# Side-chain replacements in a nanobody against a TrmB-domain protein

The starting design is a 121-residue nanobody modelled against a largely helical surface of a Lachnospiraceae transcription regulator TrmB N-terminal domain-containing protein. All structures and binding outcomes here are computational estimates, and none has been measured.

Target sequence: MEDKIKNQIDIINNKIKELNSLYHIAANRSGISDGEIGIWSVLLRPKEEYSQQDLSELLSLPKQTVNSIISGLTKKGFVYLKHVSGTRNRKVICLTEEGLKYGTNHVKWIFDAEESVLEQTDLK

Starting nanobody: DVQLQESGGGSVQAGGSLTLSCTASGLSPSSNLMGWYRQAPGKERELIATIPSSGNPNYKDSVQGRFIITRDNTGDNTKSTVTLQMNRLKPEDTAVYYCNTLDFSRGTETWGQGTRVTVSS

Folding the sequences together gives this model.
């Protein structure tokens, strides 16, 4: 294997270790899991309306995991499911006002931190 | 270990301005986040602004446009100073303000001792 590829793998592994440190700090603060962080990253900056199936595919998370997380967020009053007009059974996930407030105050810092960890990654 | 030196604060009338400063020493040169939290009497500590080692700051909605966070990473690359310029202060901004650092290379979090800000009507 070329020395260039081995160096790139070492850089990536070091960044993975730093991201794991970030997610450990986040879990210690609030109990938030990596899966929930991923779901918040989509819900706080939605490009479109997403169903639970859409989140499972986009984030490569099992359907049961997405369902569990969304159920928990619903019970906390942070999201609700909205029926999509013109479909029989499609429901999309929407933030409540309290969900947006919580995500902005308690979760968004994680994405700022990810940027800080990754900002000087050079994979040439 | 990371050490924080906070300065600034005090009392000001509504509409006034104050500047808070926080110098962190011992931070890893990159892969870190600095920010400011505040805690008003009887309330939980809340995040108000963050700034990574490079990149854009982020703000809580209620301070957006009034507060400006800036960061200067000078010296030996292990010392960073973050400044919070607080403009058009309101009585509801009265709180103890805490500097916070996250060092992701070391996996550590450090809090400042807190700086009191009082805004009177």
């Amino acid at each position: 294997m070329e020395d260039k590829i081995k160096n790139q793998i070492d850089i990536i592994n070091n960044k993975i270790k730093e991201l794991n440190s970030l997610y450990h700090i986040a879990a210690n603060r609030s109990g938030i899991s990596d899966g929930e962080i991923g779901i918040w990253s989509v819900l706080l900056r939605p490009k479109e309306e997403y169903s639970q199936q859409d989140l499972s595919e986009l984030l490569s998370l099992p359907k049961q995991t997405v369902n569990s997380i969304i159920s928990g967020l619903t019970k906390k009053g942070f999201v609700y499911l909205k029926h999509v007009s013109g479909t029989r059974n499609r429901k999309v996930i929407c933030l409540t006002e309290e969900g947006l407030k919580y995500g902005t105050n308690h979760v968004k810092w994680i994405f700022d931190a990810e940027e800080s960890v990754l900002e000087q990654t050079d994979l040439k | 270990d990371v050490q924080l030196q906070e300065s600034g604060g005090g009392s000001v009338q509504a509409g006034g301005s104050l500047t808070l400063s926080c110098t962190a020493s011992g931070l890893s040169p990159s892969s870190n986040l600095m920010g400011w939290y505040r805690q008003a009497p009887g309330k939980e500590r809340e995040l108000i602004a963050t700034i990574p080692s490079s990149g854009n700051p982020n703000y809580k909605d209620s301070v957006q446009g009034r507060f400006i966070i800036t960061r200067d990473n000078t010296g030996d690359n292990t010392k960073s100073t973050v400044t919070l310029q607080m403009n058009r202060l309101k009585p509801e901004d009265t709180a103890v303000y805490y500097c916070n650092t996250l060092d992701f290379s070391r996996g550590t979090e450090t809090w400042g001792q807190g700086t009191r800000v009082t805004v009177s009507s």

Numbering is sequential along each chain and follows no antibody scheme. The nanobody's Leu33 (CDR1), Leu47 (framework), Leu102 and Phe104 (CDR3) cover a nonpolar patch formed by target Leu22, Ile25, Trp109, Ala113 and Val117. Around it, CDR2 hydrogen-bonds to target Lys108, Ser116 and Glu119, while Glu109 of CDR3 forms a salt bridge with target Arg29. Each mutant is compared with its parent, the best design so far, and residues belong to the nanobody unless marked as the target's.

## p.Ser31Tyr and p.Gly55Trp

In terms of predicted binding, p.Ser31Tyr with p.Gly55Trp is a large step backward. In the parent, Ser31 of CDR1 hydrogen-bonds to target Glu18, and Gly55 of CDR2 grazes target Glu119. The mutant cannot be placed reliably, so crowding by the aromatic rings is only a possibility.

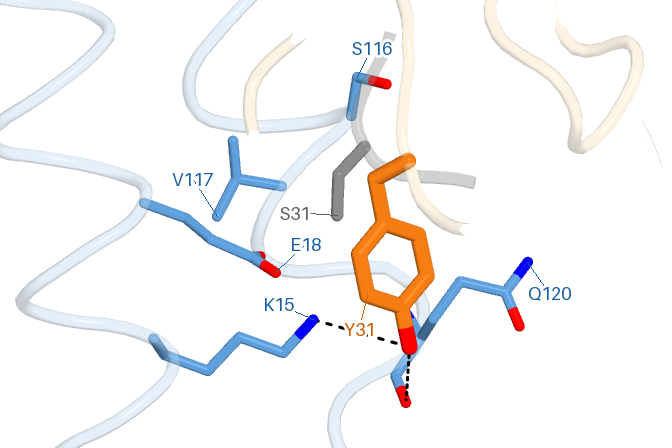
p.Ser31Tyr near target Glu18 and Val117, with the old side chain gray, the new one orange and target residues blue. These views use one predicted model apiece and draw its polar contacts as dashes; the discussion ignores those that don't recur across predictions.

## p.Asn100Asp and p.Gly107Leu

The p.Asn100Asp, p.Gly107Leu mutant's computed binding falls far below the parent's. The original CDR3 residues make only glancing contact, Asn100 with target Arg29 and Gly107 with target Ser21 and Ile25. No dependable arrangement emerges to show whether charge or bulk is responsible.

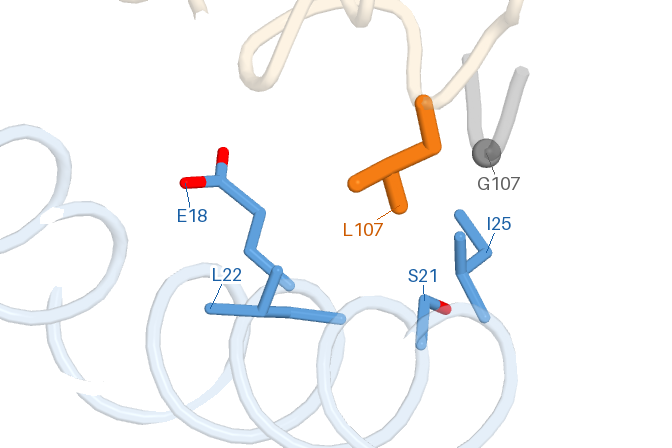
p.Gly107Leu beside target Ser21 and Ile25.

## p.Leu102Tyr, p.Phe104Val and p.Ser105Gly

When p.Leu102Tyr, p.Phe104Val and p.Ser105Gly are introduced, predicted binding is greatly weakened. The nanobody's placement becomes uncertain, plausibly because the replacements reshape CDR3's nonpolar core while removing the Ser105 hydroxyl near target Glu18.

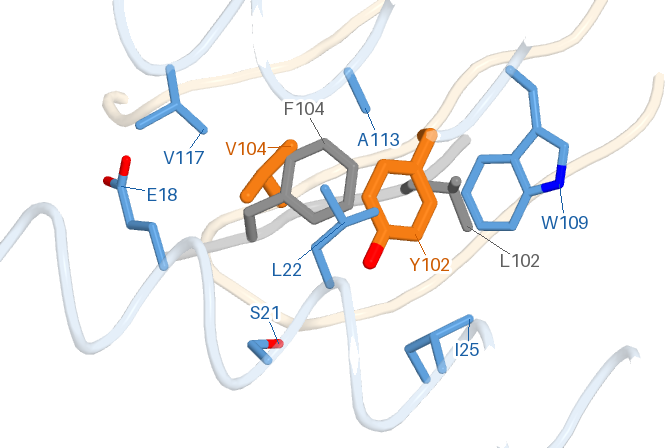
p.Phe104Val and p.Leu102Tyr among target Leu22, Ile25 and Trp109.

## p.Leu33Val

Under p.Leu33Val, the interface is expected to become weaker. Leucine rests against target Ala113, which the shorter valine scarcely reaches, and the Asn32 backbone bond to target Ser116 disappears. Despite some new contacts elsewhere, this position appears to need reach.

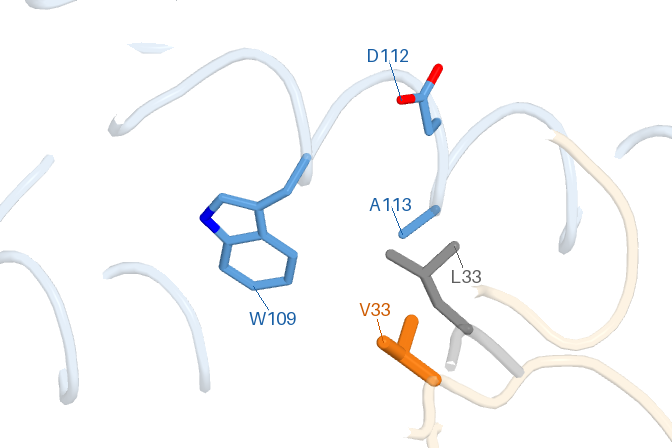
p.Leu33Val facing target Ala113.

## p.Asn32Phe, p.Ser54Tyr and p.Phe104Leu

For modelled binding, combining p.Asn32Phe, p.Ser54Tyr and p.Phe104Leu is neither a gain nor a loss. The nanobody shifts: Phe32 finds no stable partner, Tyr54 bonds to target Lys15 in place of Glu119, and Leu104 lies against target Glu18 and Leu22, giving up target Ile25, Ala113 and Val117. The new contacts may offset those lost. The starting design remains the parent.

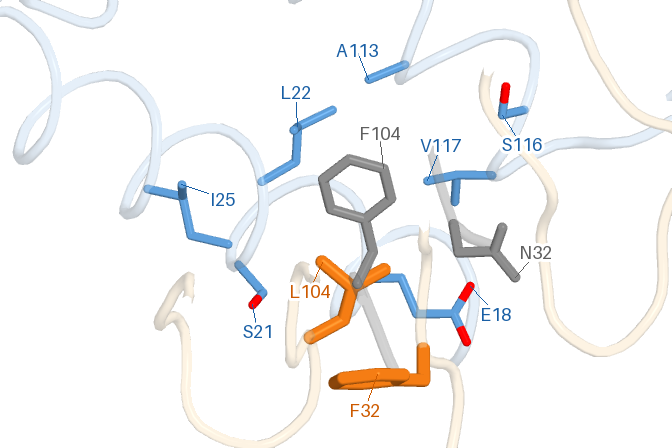
p.Phe104Leu and p.Asn32Phe with target Glu18, Leu22 and Ser116.

## p.Leu33Phe and p.Ser53Arg

The p.Leu33Phe, p.Ser53Arg mutant outperforms the parent in predicted binding. Phe33 extends the contact with target Ala113 to Asp112 and Ser116, whereas Arg53 loses serine's hydrogen bond to target Ser116. The broad ring probably outweighs this and other lost hydrogen bonds, although neither replacement is tested alone. Both are carried forward.

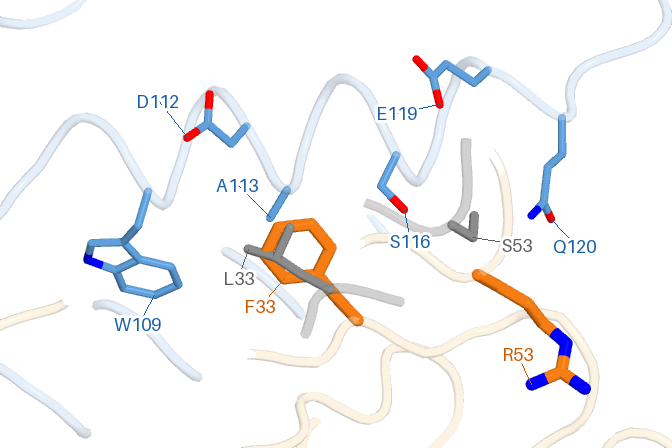
p.Leu33Phe and p.Ser53Arg along target Asp112, Ala113 and Ser116.

## p.Gly107His

When p.Gly107His enters the new parent, computed binding is weakened. Histidine hydrogen-bonds to target Ser21 and presses against target His24, which glycine only brushes, but Phe104 leaves target Ala113. Contact at the rim may come at the core's expense.

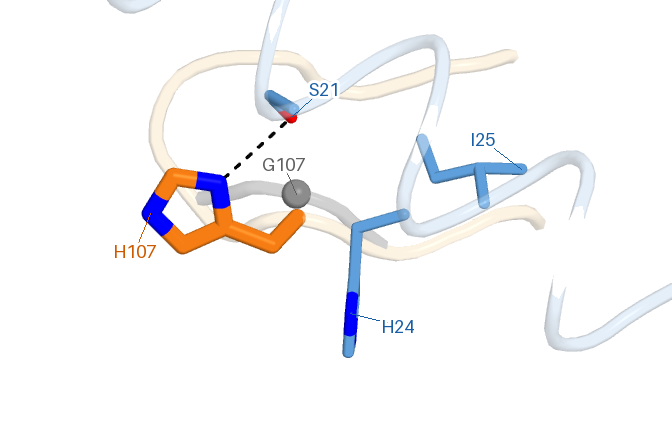
p.Gly107His beside target Ser21 and His24.

## p.Ser31Glu, p.Ser54Val and p.Gly107Phe

Under p.Ser31Glu, p.Ser54Val and p.Gly107Phe, the predicted interface becomes much weaker. The parent's serines bond to target Glu18 and Gln120, respectively, while the mutant has no trustworthy placement. Repulsion between Glu31 and target Glu18, the missing hydroxyl at 54 and bulk at 107 could each contribute.

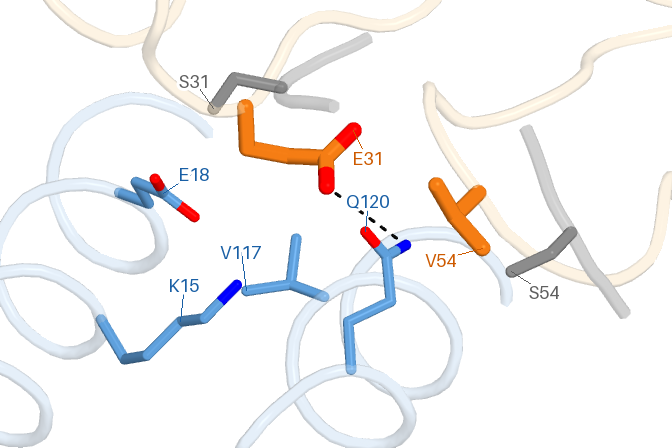
p.Ser31Glu and p.Ser54Val near target Glu18 and Gln120.

## p.Asn58Tyr

In terms of expected binding, p.Asn58Tyr is a major setback. Asn58 of CDR2 sits against target Asp112, and with tyrosine the model no longer settles on a convincing complex. A large ring seems difficult to accommodate in this parent.

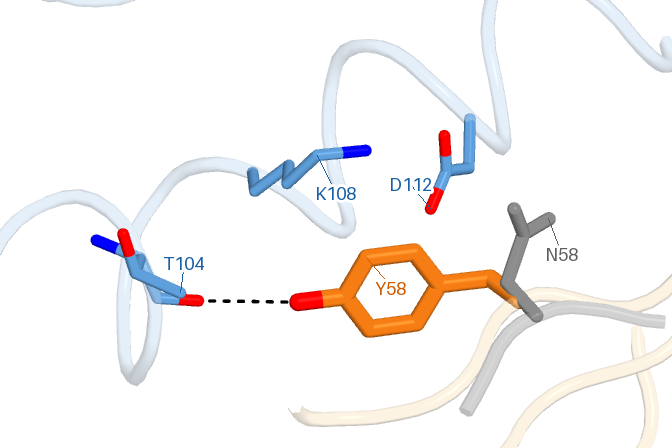
p.Asn58Tyr near target Lys108 and Asp112.

## p.Leu102Gln

The p.Leu102Gln mutant underperforms the parent in modelled binding. Glutamine meets target Ile25 and Trp109 just as leucine does, so the contacts alone do not explain the decline. Burying a polar amide against nonpolar side chains is a likely cost.

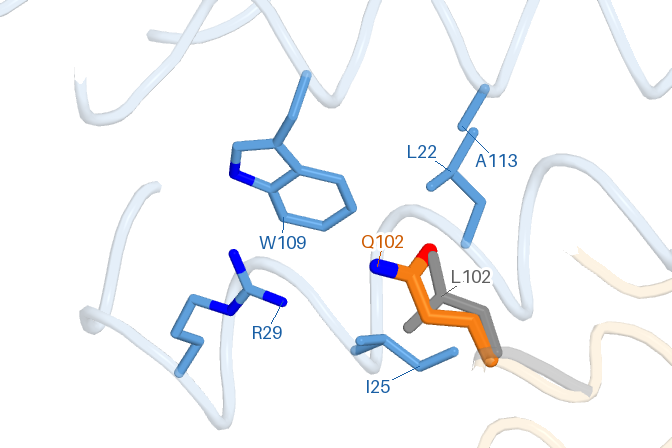
p.Leu102Gln against target Ile25 and Trp109.

## p.Pro52Thr

When p.Pro52Thr is introduced, predicted binding is improved. Proline only skims target Ser116 and Glu119, whereas threonine nestles against target Glu115, Ser116 and Glu119 and hydrogen-bonds to the last. The Asn32 and Arg53 backbones also gain bonds to target Ser116. Threonine can donate hydrogen bonds as proline cannot, and may let CDR2 seat more closely. This mutant becomes the parent.

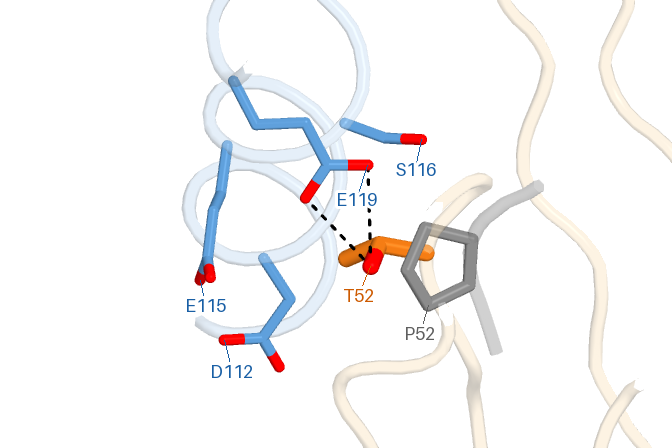
p.Pro52Thr with target Glu115, Ser116 and Glu119.

## p.Asn32Tyr and p.Phe33Trp

Under p.Asn32Tyr and p.Phe33Trp, the computed interface becomes weaker. Tyr32 gains hydrogen bonds to target Lys15 and Glu18 but loses the backbone bond to target Ser116. Trp33 keeps target Ala113 while trading target Asp112 and Ser116 for Trp109, from which the nanobody's Leu47 withdraws. Together, the larger rings may displace useful contacts.

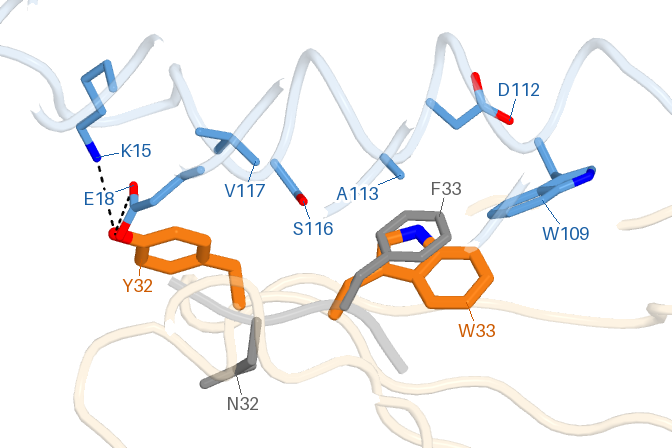
p.Phe33Trp and p.Asn32Tyr among target Glu18, Trp109 and Ser116.

## p.Thr52Pro and p.Gly107Ala

For predicted binding, p.Thr52Pro with p.Gly107Ala is a step backward. Ala107 now leans on target Ser21, but threonine's bond to target Glu119 vanishes, as do nearby backbone bonds to target Ser116 and Glu119. The reversion probably accounts for much of the loss, given the gain from threonine alone.

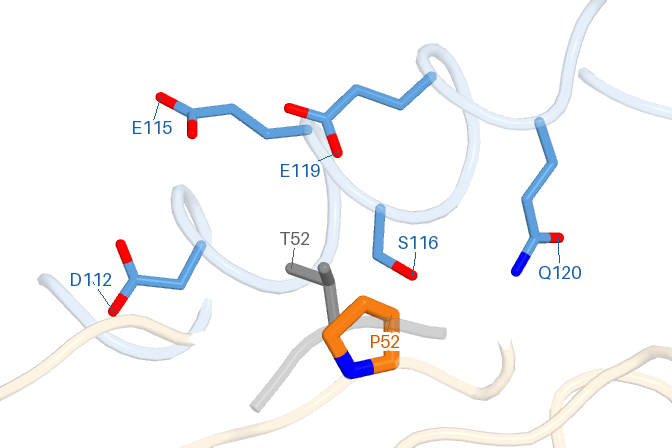
p.Thr52Pro facing target Ser116 and Glu119.

## p.Ser30Arg, p.Ser54Asn and p.Asn58Tyr

The p.Ser30Arg, p.Ser54Asn, p.Asn58Tyr mutant's expected binding falls short of the parent's. Arg30 loses serine's bond to target Glu18, while Asn54 keeps the backbone bond to target Glu119 and reaches target Gln120. Tyr58 is accommodated here, but bonds to target Glu115 in place of Lys108. The separate effects remain unresolved.

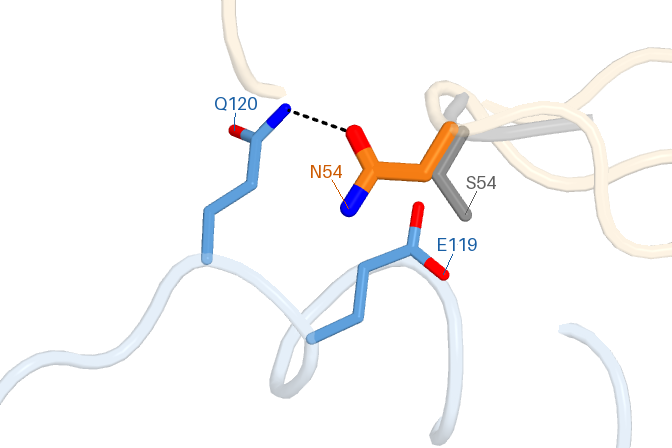
p.Ser54Asn beside target Glu119 and Gln120.

## p.Ser31Lys and p.Asn58Trp

When p.Ser31Lys and p.Asn58Trp are introduced, modelled binding is sharply weakened. The original residues hydrogen-bond to target Glu18 and Lys108, respectively, and the mutant yields no credible arrangement. Lysine might seem suited to a glutamate, but added size at either position may outweigh that attraction.

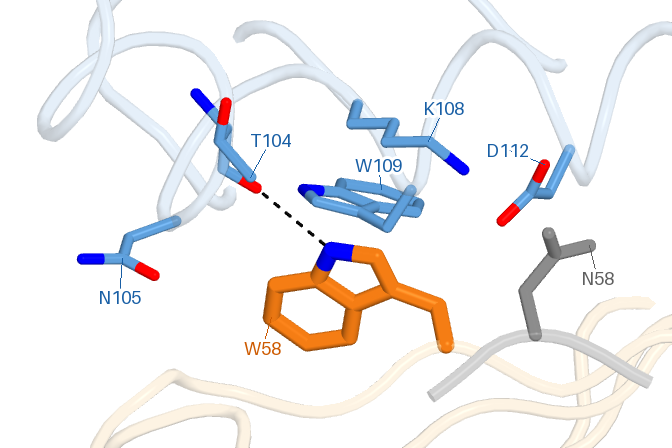
p.Asn58Trp near target Lys108 and Asp112.

## p.Ser54Thr, p.Leu102Ile and p.Glu109Asp

Under p.Ser54Thr, p.Leu102Ile and p.Glu109Asp, the interface is predicted to become stronger. Thr54 preserves serine's bonds to target Glu119 and adds packing against target Glu119 and Gln120. Ile102 still covers target Ile25 and Trp109. The shorter Asp109 meets target Ile25 and retains the salt bridge to target Arg29, which framework Trp111 now also contacts. These conservative replacements seem jointly to tighten the fit, and all are kept.

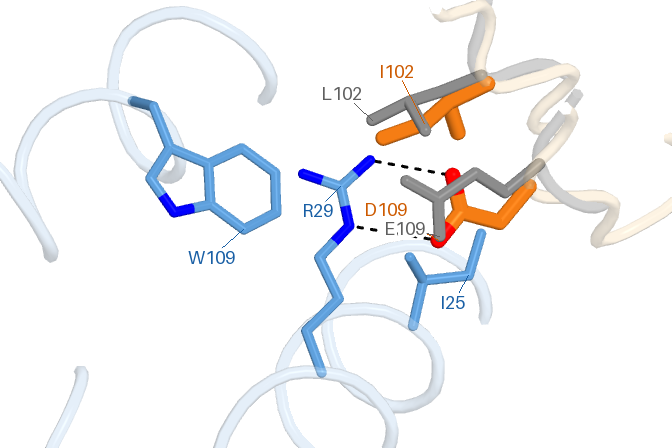
p.Leu102Ile and p.Glu109Asp with target Ile25, Arg29 and Trp109.

## The resulting design

The best design carries p.Leu33Phe, p.Pro52Thr, p.Ser53Arg, p.Ser54Thr, p.Leu102Ile and p.Glu109Asp. Its interface is confidently modelled, and its predicted binding far exceeds that of the starting design.

Final nanobody: DVQLQESGGGSVQAGGSLTLSCTASGLSPSSNFMGWYRQAPGKERELIATITRTGNPNYKDSVQGRFIITRDNTGDNTKSTVTLQMNRLKPEDTAVYYCNTIDFSRGTDTWGQGTRVTVSS

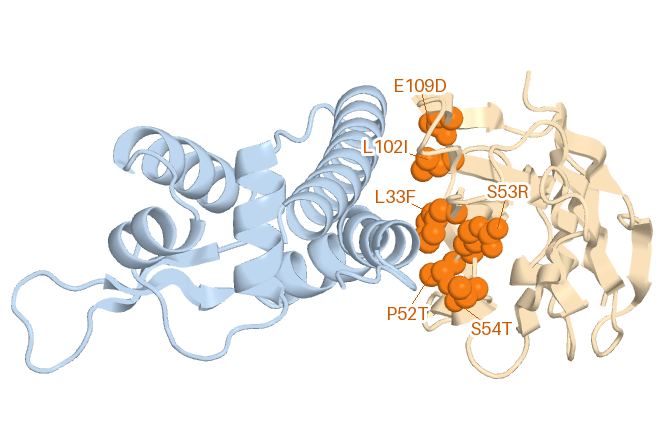
The final complex, with the target pale blue, the nanobody pale orange and side chains that differ from the start as orange spheres.

The predictions favor a nonpolar center, with phenylalanine at 33 and 104 around target Ala113, and leucine or isoleucine at 102 against target Ile25 and Trp109. Around it, they favor compact polar residues: threonine at 52 and 54 for target Glu119, asparagine at 58 for target Lys108, and an acidic residue at 109 for target Arg29. The backbone at 32 and 53 completes this rim by bonding to target Ser116.

They disfavor valine at 33, proline at 52, glutamine at 102 and aromatic rings at 58. Every mutant that enlarges Ser31 or Gly107 also fares worse, although only p.Gly107His is tested alone. Overall, the predictions favor side chains that fill out the existing fit, since extra contacts at the edge need not compensate for disturbing the center.